Side-chain changes in a minibinder against an SCP2 domain-containing protein

The target is an SCP2 domain-containing protein from Nocardiopsaceae.

Target sequence: MSSIDTCLAGIEKVNQRILAQPDEKRRKYIRERSLSVEVPDLETVFDMRLTLDGLVDITHRPADRPAPRAQVRITVASEDLVALAEDRLDAAKAVFGRRVRIDASVGDLLRVRKLL

Starting minibinder: EKELEAALDEFEVEMDELKAEGGDSKEIDKLKRANKRLKERFKNGGDFAAILIELLYYQSLFDDLKREHRANQ

Predicted starting complex, target first:
């Protein structure tokens, strides 16, 4: 079990990978989206937005607090979130193996694959 | 839908290119057969979300094959 602070550091590491992409690539593949990352073992949800400036407005809340439904919704355990962020776990393999659940459109998933 | 169909077709092209470069033909052919099955499910009105998840998984395996091929160059 990883802490909330460790998960936030992981999210920021993912943000740095997005920001490392060339502007041309980000304009081509990024669509502004609300995101939620639900972490059941911490009973916590991280809310943020994907923009051309990366992941912004990163906050967290208890999982039992209602919030508007994000356009992209991810469910992952805290240790898997950190492993994904540190590139120790492949995202596609994790989703296929049911370690991670992603509720997103087909187009959004294909675009994210091309970006990262 | 159209994006998924294009992705399935593009993946086949990528696999053919690696095979022509001398990549691992046995493993590439396994992925080509898997992609053919995905295309059939797509044509028959299968669950697009499930098809996409499998496509992304096979693409991840293909990326492993590309990395192995380049390491042996």
């Amino acid at each position: 079990m990883s802490s909330i602070d460790t998960c936030l550091a992981g999210i920021e590491k993912v943000n740095q990978r997005i920001l490392a992409q060339p502007d041309e690539k980000r304009r081509k593949y990024i669509r502004e989206r609300s995101l939620s990352v639900e972490v059941p073992d911490l009973e916590t949800v991280f809310d943020m937005r994907l923009t051309l400036d990366g992941l912004v407005d990163i906050t967290h809340r208890p999982a039992d607090r209602p919030a508007p439904r994000a356009q992209v919704r991810i469910t992952v355990a805290s240790e898997d979130l950190v492993a994904l962020a540190e590139d120790r776990l492949d995202a596609a393999k994790a989703v296929f193996g049911r370690r991670v659940r992603i509720d997103a459109s087909v187009g959004d998933l294909l675009r994210v694959r091309k970006l990262l | 839908e159209k994006e998924l169909e294009a992705a399935l077709d593009e993946f086949e092209v990528e696999m053919d290119e690696l095979k022509a470069e001398g990549g691992d033909s046995k493993e590439i052919d396994k992925l080509k057969r898997a992609n053919k099955r995905l295309k059939e499910r797509f044509k028959n009105g299968g669950d697009f979300a499930a098809i996409l998840i499998e496509l992304l998984y096979y693409q991840s395996l293909f990326d492993d094959l590309k990395r192995e091929h380049r390491a042996n160059q």

Every structure and outcome here reflects how a computational model sees the interface, and none comes from an experiment.

The first mutant, I53Y, has lower predicted affinity than the starting design. Ile53, on the binder's third helix, rests against the target's Val95 and Phe96, and with tyrosine there the binder cannot be placed reliably. The larger, more polar ring may fit this hydrophobic patch poorly. The starting design remains the current lead.

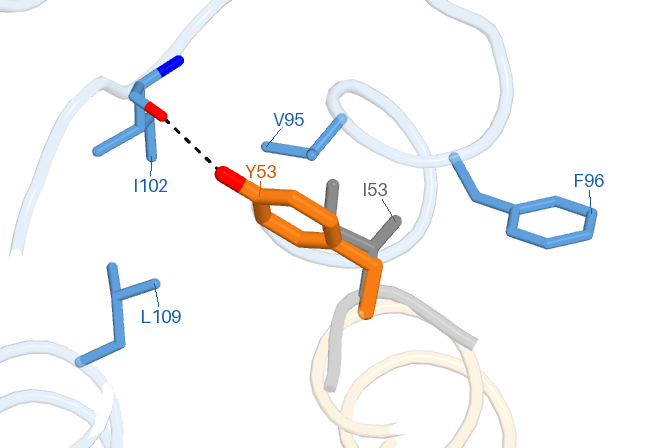
I53Y near the target's Val95, Phe96, Ile102 and Leu109, with the old side chain in gray, the new one in orange and target residues in blue. Each close-up shows one of several predicted models, with close polar atoms joined by dashes; some don't hold up in repeat predictions, and the text doesn't count them.

L56I is predicted to destabilize the complex severely. Leu56, a turn further along the same helix, lies against the target's Arg113, while the isoleucine version has no dependable docked structure. The two side chains are the same size but branch at different carbons, so shape seems to matter here.

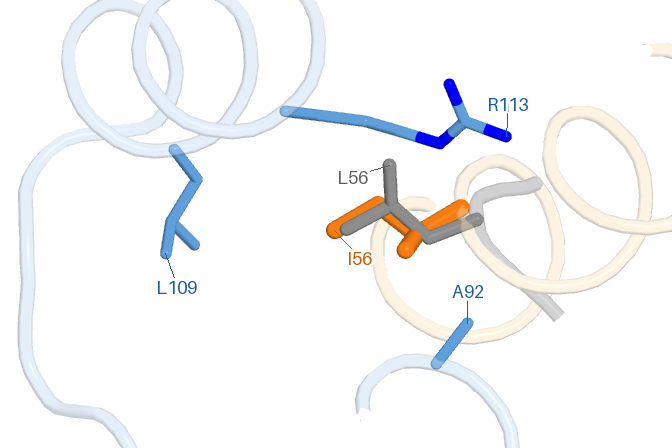
L56I beside the target's Ala92, Leu109 and Arg113.

With D64W, predicted affinity is much lower. Asp64, also on the third helix, forms a salt bridge with the target's Lys93. Tryptophan replaces that negative charge with a bulky neutral ring, and the binding mode becomes uncertain. Either the lost charge pair or the added bulk could be responsible.

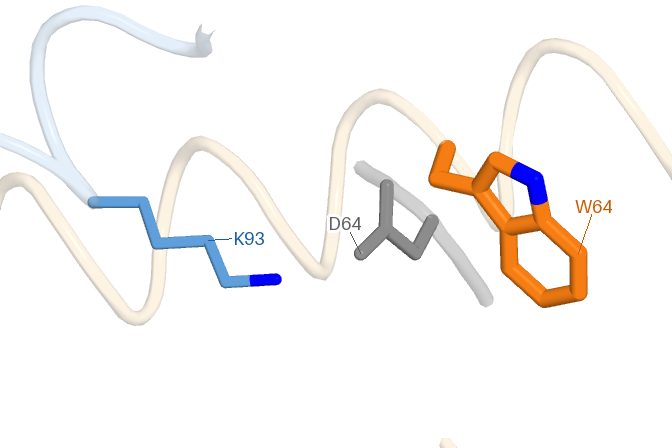
D64W and the target's Lys93.

I53V leaves predicted affinity about the same, so the current lead keeps Ile53. Valine touches the target's Val95 and Phe96 just as isoleucine does. Taken with the tyrosine result, this suggests that a compact, branched hydrophobic residue is enough, and that isoleucine's extra carbon adds little.

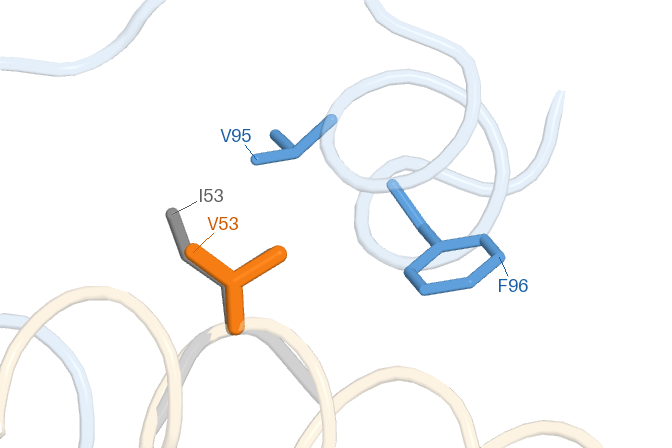
I53V next to the target's Val95 and Phe96.

Predicted affinity falls sharply with Y57S. The binder's Tyr57 reaches from the third helix to the target's Lys93 and Phe96, where a broad ring can cover both a lysine's hydrocarbon stem and another aromatic group. Serine is probably too small to do this, and no convincing arrangement of the complex emerges.

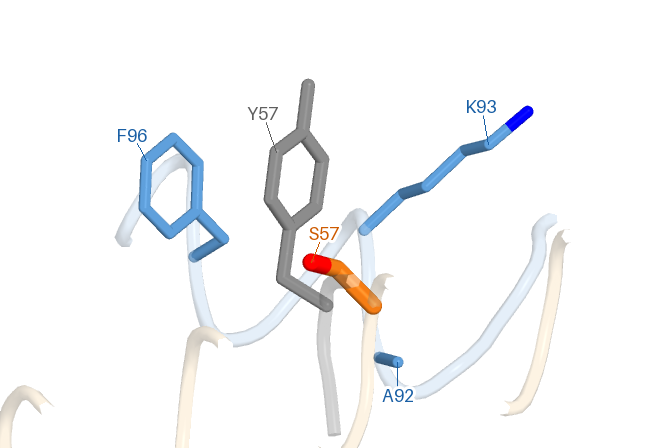
Y57S with the target's Ala92, Lys93 and Phe96.

D63N is predicted to destabilize the complex. Asp63, on the third helix, makes a salt bridge to the target's Arg113, and with asparagine the binder's placement is in doubt. Because the amide keeps nearly the same shape, the missing negative charge is the likeliest cause.

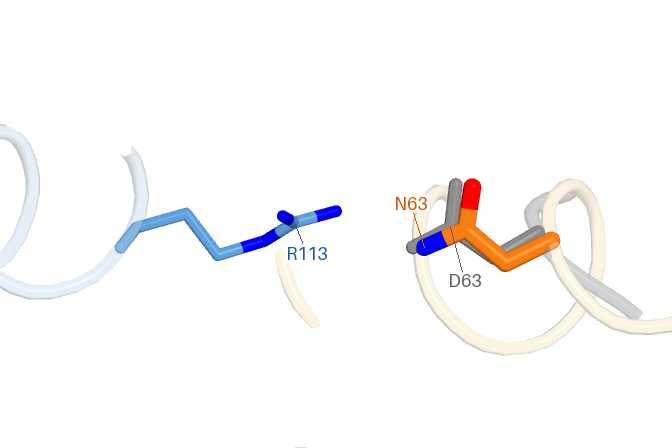
D63N and the target's Arg113.

L52V gives much higher predicted affinity and becomes the current lead. Leu52, on the third helix, meets a hydrophobic cluster made of the target's Val106, Leu109 and Leu110. In this model, valine stays against Val106 and Leu109 and gains no new partner. The contacts alone do not explain so large a gain, though a shorter side chain may let the helix settle more comfortably.

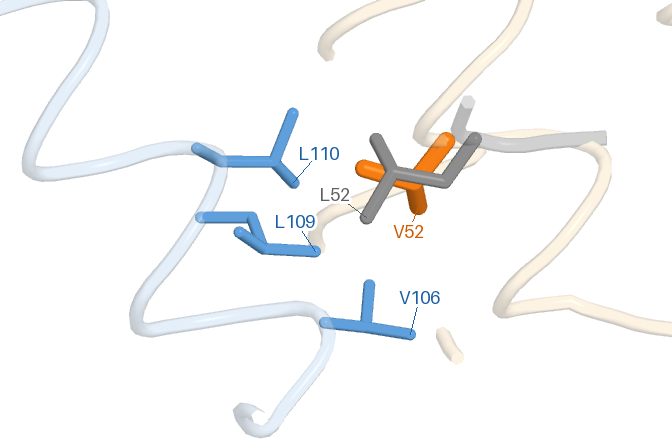
L52V among the target's Val106, Leu109 and Leu110.

Made on top of L52V, E3A lowers predicted affinity substantially. Glu3, near the start of the binder's first helix, forms a salt bridge with the target's Arg111. Alanine only grazes the target's Leu110 and has no polar group to offer the arginine, which probably accounts for the loss.

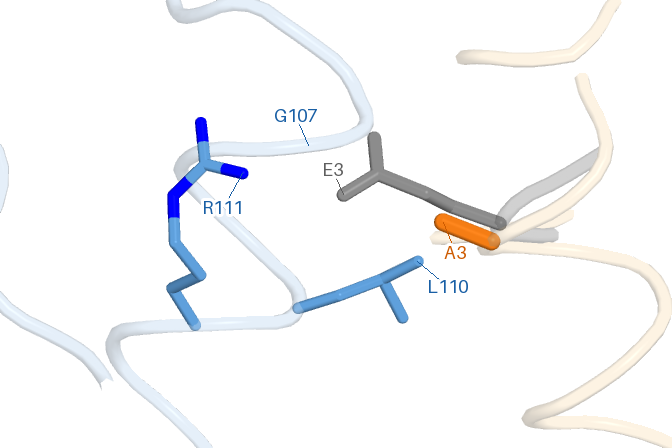
E3A near the target's Gly107, Leu110 and Arg111.

Q59M makes no appreciable difference to predicted affinity and is not kept. In the current lead, Gln59 on the third helix lies alongside the target's Arg113, and methionine does likewise. A flexible side chain of about this length appears to serve, with or without an amide.

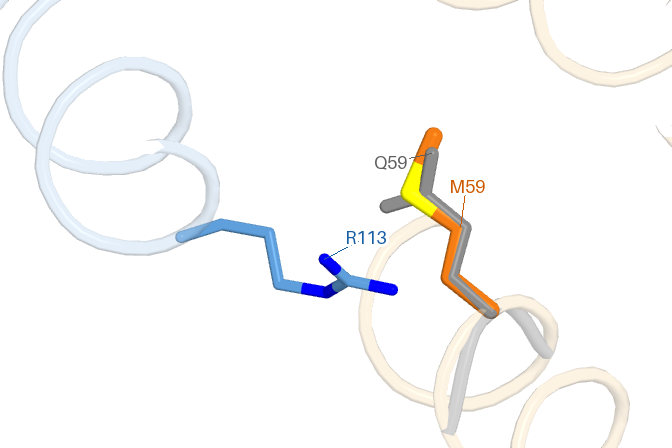
Q59M beside the target's Arg113.

E3Y is predicted to destabilize the complex considerably. The salt bridge from Glu3 disappears, and tyrosine makes only glancing contact with the target's Gly107, Leu110 and Arg111. Extra surface seems a poor substitute for a well-placed polar interaction with the arginine.

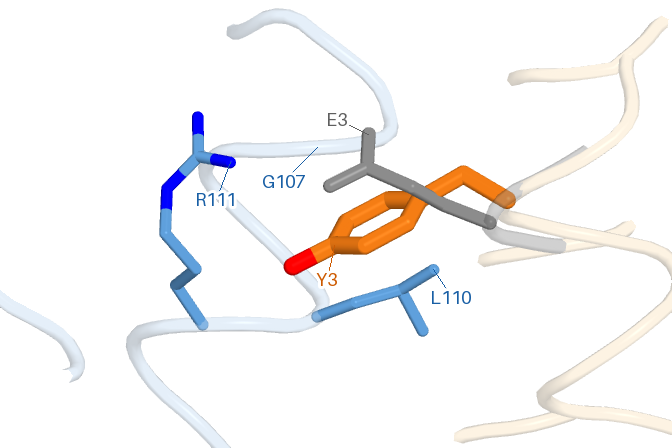
E3Y with the target's Gly107, Leu110 and Arg111.

Predicted affinity is lower for L4F. Leu4, on the first helix, brushes the target's Val106 and Leu110, whereas phenylalanine brushes only Leu110. Elsewhere, the binder's Phe48 settles against the target's Val106, and the binder's Ser60 gains a hydrogen bond to the target's Asp90. These mixed shifts leave the decline unexplained, but they show that new contacts need not mean a better design.

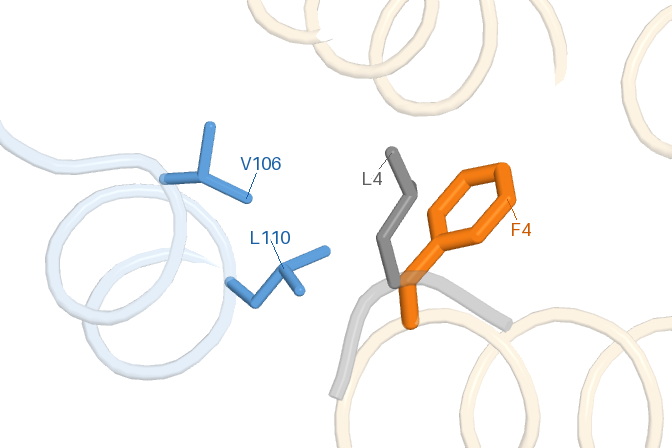
L4F near the target's Val106 and Leu110.

Y57I brings a large drop in predicted affinity. Where Tyr57 lies against the target's Lys93 and Phe96, isoleucine leaves the complex without a trustworthy structure. Since both serine and isoleucine fare badly, the position seems to need the reach or flat face of the ring, and hydrophobic character alone is not enough.

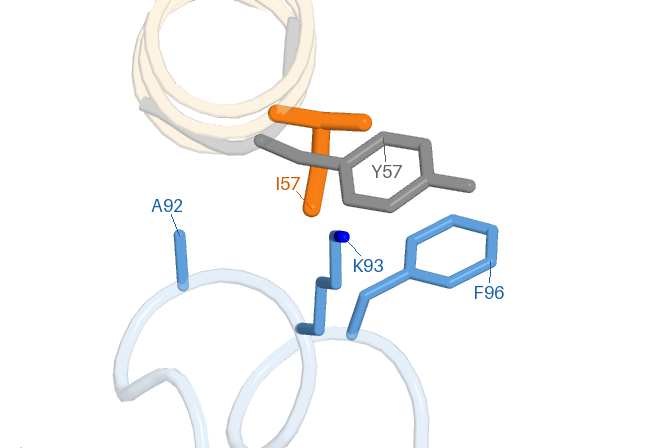
Y57I beside the target's Ala92, Lys93 and Phe96.

I53R is predicted to make the complex less stable. Arginine gives up isoleucine's contacts with the target's Val95 and Phe96, instead touching the target's Leu109 and hydrogen bonding to its backbone at Ile102. The binder's neighboring Glu54 also loses contact with Phe96. The new interactions apparently fail to repay the loss of that hydrophobic patch.

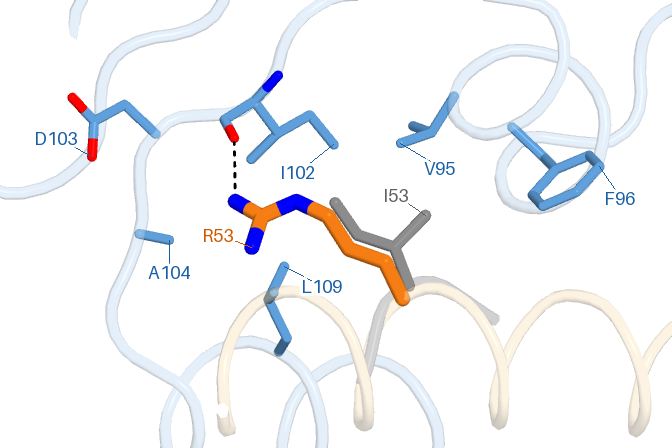
I53R with the target's Val95, Phe96, Ile102 and Leu109.

With E10Y, predicted affinity is far below that of the current lead. Glu10, on the first helix, pairs with the target's Lys114 in a salt bridge, but tyrosine finds no lasting partner. The binder's Gln59 also comes away from the target's Arg113, so the charge pair may help hold the neighboring part of the interface in place.

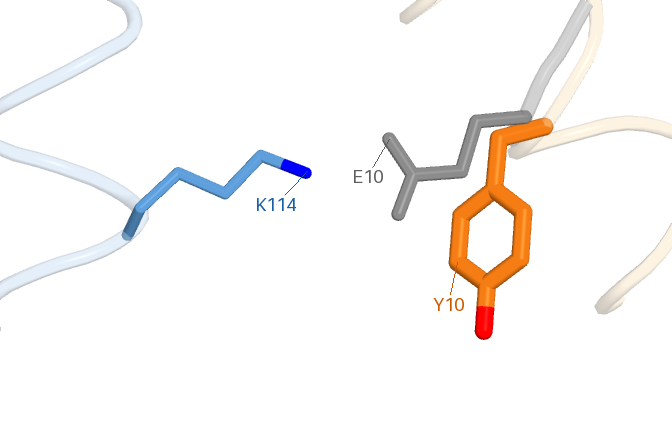
E10Y and the target's Lys114.

L56M is predicted to destabilize the complex strongly. Methionine still lies against the target's Arg113, as leucine does, and the binder's Ser60 picks up a hydrogen bond to the target's Asp90. Nothing in those contacts explains the loss. Together with L56I, it suggests that this site depends on leucine's particular shape.

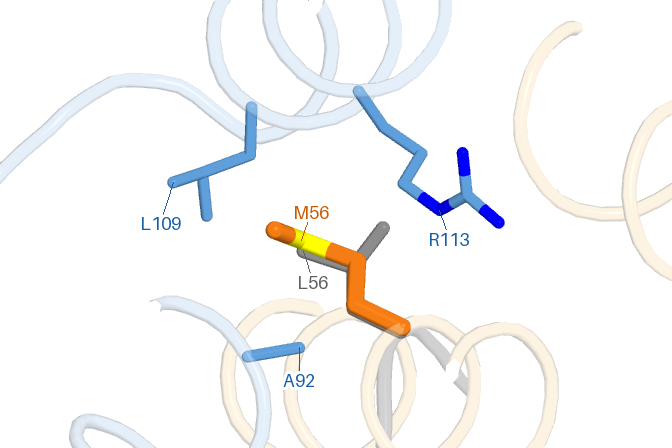
L56M next to the target's Ala92, Leu109 and Arg113.

A49K raises predicted affinity and joins L52V in the current lead. Ala49, on the third helix, only just reaches the target's Val106. Lysine makes fuller contact with that valine and adds a salt bridge to Asp103 on a target strand. Its hydrocarbon stem and positive tip seem well suited to a spot where a hydrophobic residue sits near an acidic one.

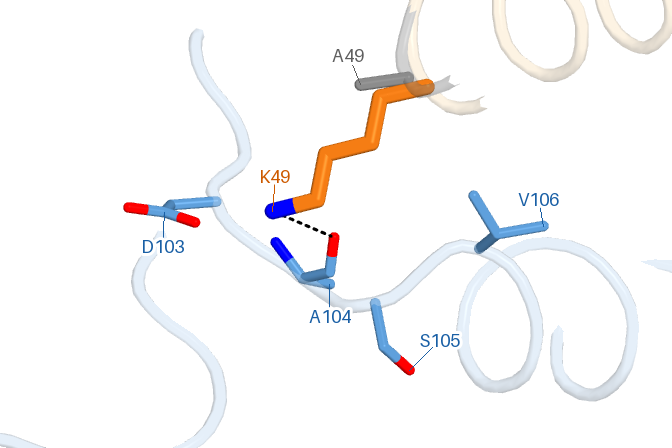
A49K with the target's Asp103, Ala104, Ser105 and Val106.

Predicted affinity is much lower with S60R. Ser60, on the third helix, sits against the target's Lys93. Arginine keeps that contact, reaches the target's Ala92 and forms a salt bridge with its Asp90. These additions look favorable and do not account for the result. One possibility is that so large a cation strains the fit next to the positively charged Lys93.

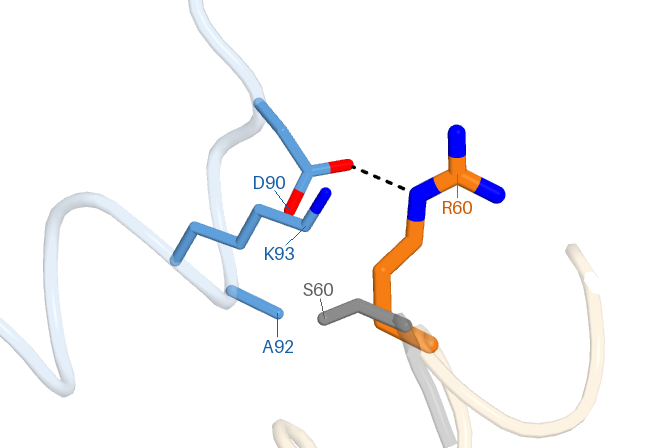
S60R beside the target's Asp90, Ala92 and Lys93.

F48E is predicted to stabilize the complex, and it is carried forward with L52V and A49K. At this third-helix position, phenylalanine and glutamate both merely skim the target's Val106, so direct contacts give no explanation. Glutamate may be better suited to a partly exposed site, or to the many positive charges on this face of the target.

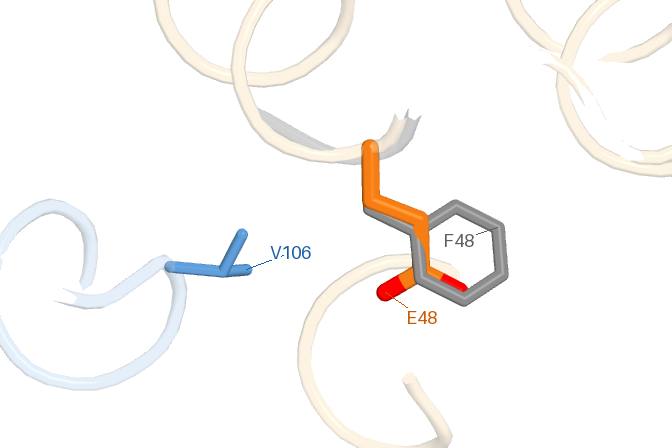
F48E near the target's Val106.

E3Q leaves predicted affinity essentially unchanged, and the current lead retains Glu3. Glutamine replaces the salt bridge to the target's Arg111 with a hydrogen bond to the same residue. Set against the alanine and tyrosine mutants, this implies that a polar link to Arg111 matters more than the charge itself.

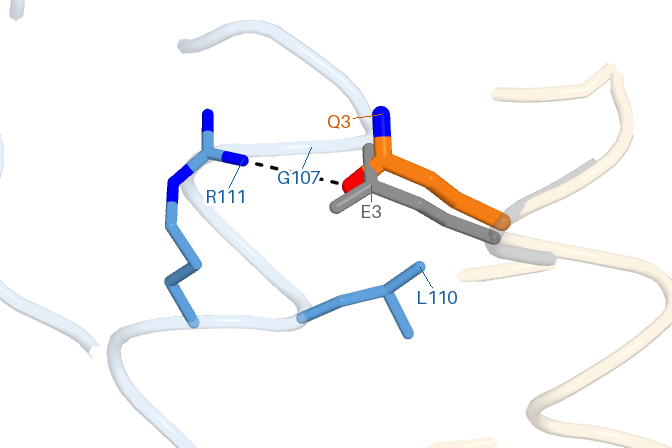
E3Q with the target's Gly107, Leu110 and Arg111.

The best design overall combines F48E, A49K and L52V. Its interface is modelled with confidence, and its predicted affinity is much higher than that of the starting design.

Final sequence: EKELEAALDEFEVEMDELKAEGGDSKEIDKLKRANKRLKERFKNGGDEKAIVIELLYYQSLFDDLKREHRANQ

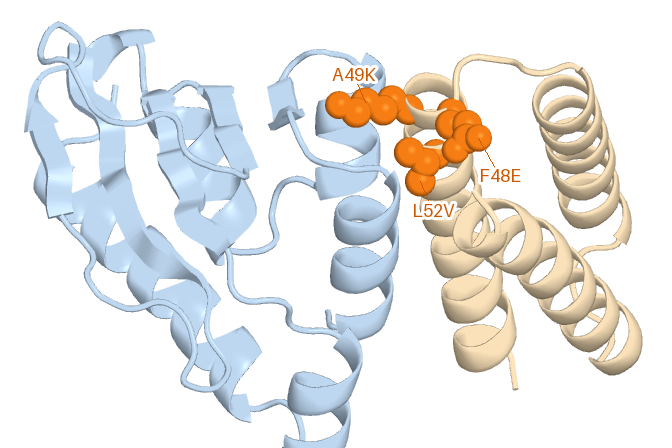
The whole final complex, with the target in pale blue, the binder in pale orange and the side chains changed by F48E, A49K and L52V as orange spheres.

Against this target, the predictions favor a helix with closely fitted hydrophobic side chains. Valine does better than leucine at binder position 52, and in the final model it touches the target's Val106, Leu109 and Leu110. Position 53 takes isoleucine or valine against the target's Val95 and Phe96. Position 56 prefers leucine against the target's Leu109 and Arg113, and position 57 prefers tyrosine across its Lys93 and Phe96.

Around that core, the predictions favor partners for the target's charged residues. The binder's Glu10, Asp63 and Asp64 pair with the target's Lys114, Arg113 and Lys93, respectively, and the binder's Lys49 pairs with the target's Asp103. Position 3 can engage the target's Arg111 through glutamate or glutamine. Position 59 accepts glutamine or methionine, and position 48 does better with glutamate than with phenylalanine.

The changes to avoid, by these predictions, are those that remove the polar pairings, reshape Leu56, take the ring from Tyr57, or put bulkier residues at binder positions 4, 53 and 60, even when they bring new contacts.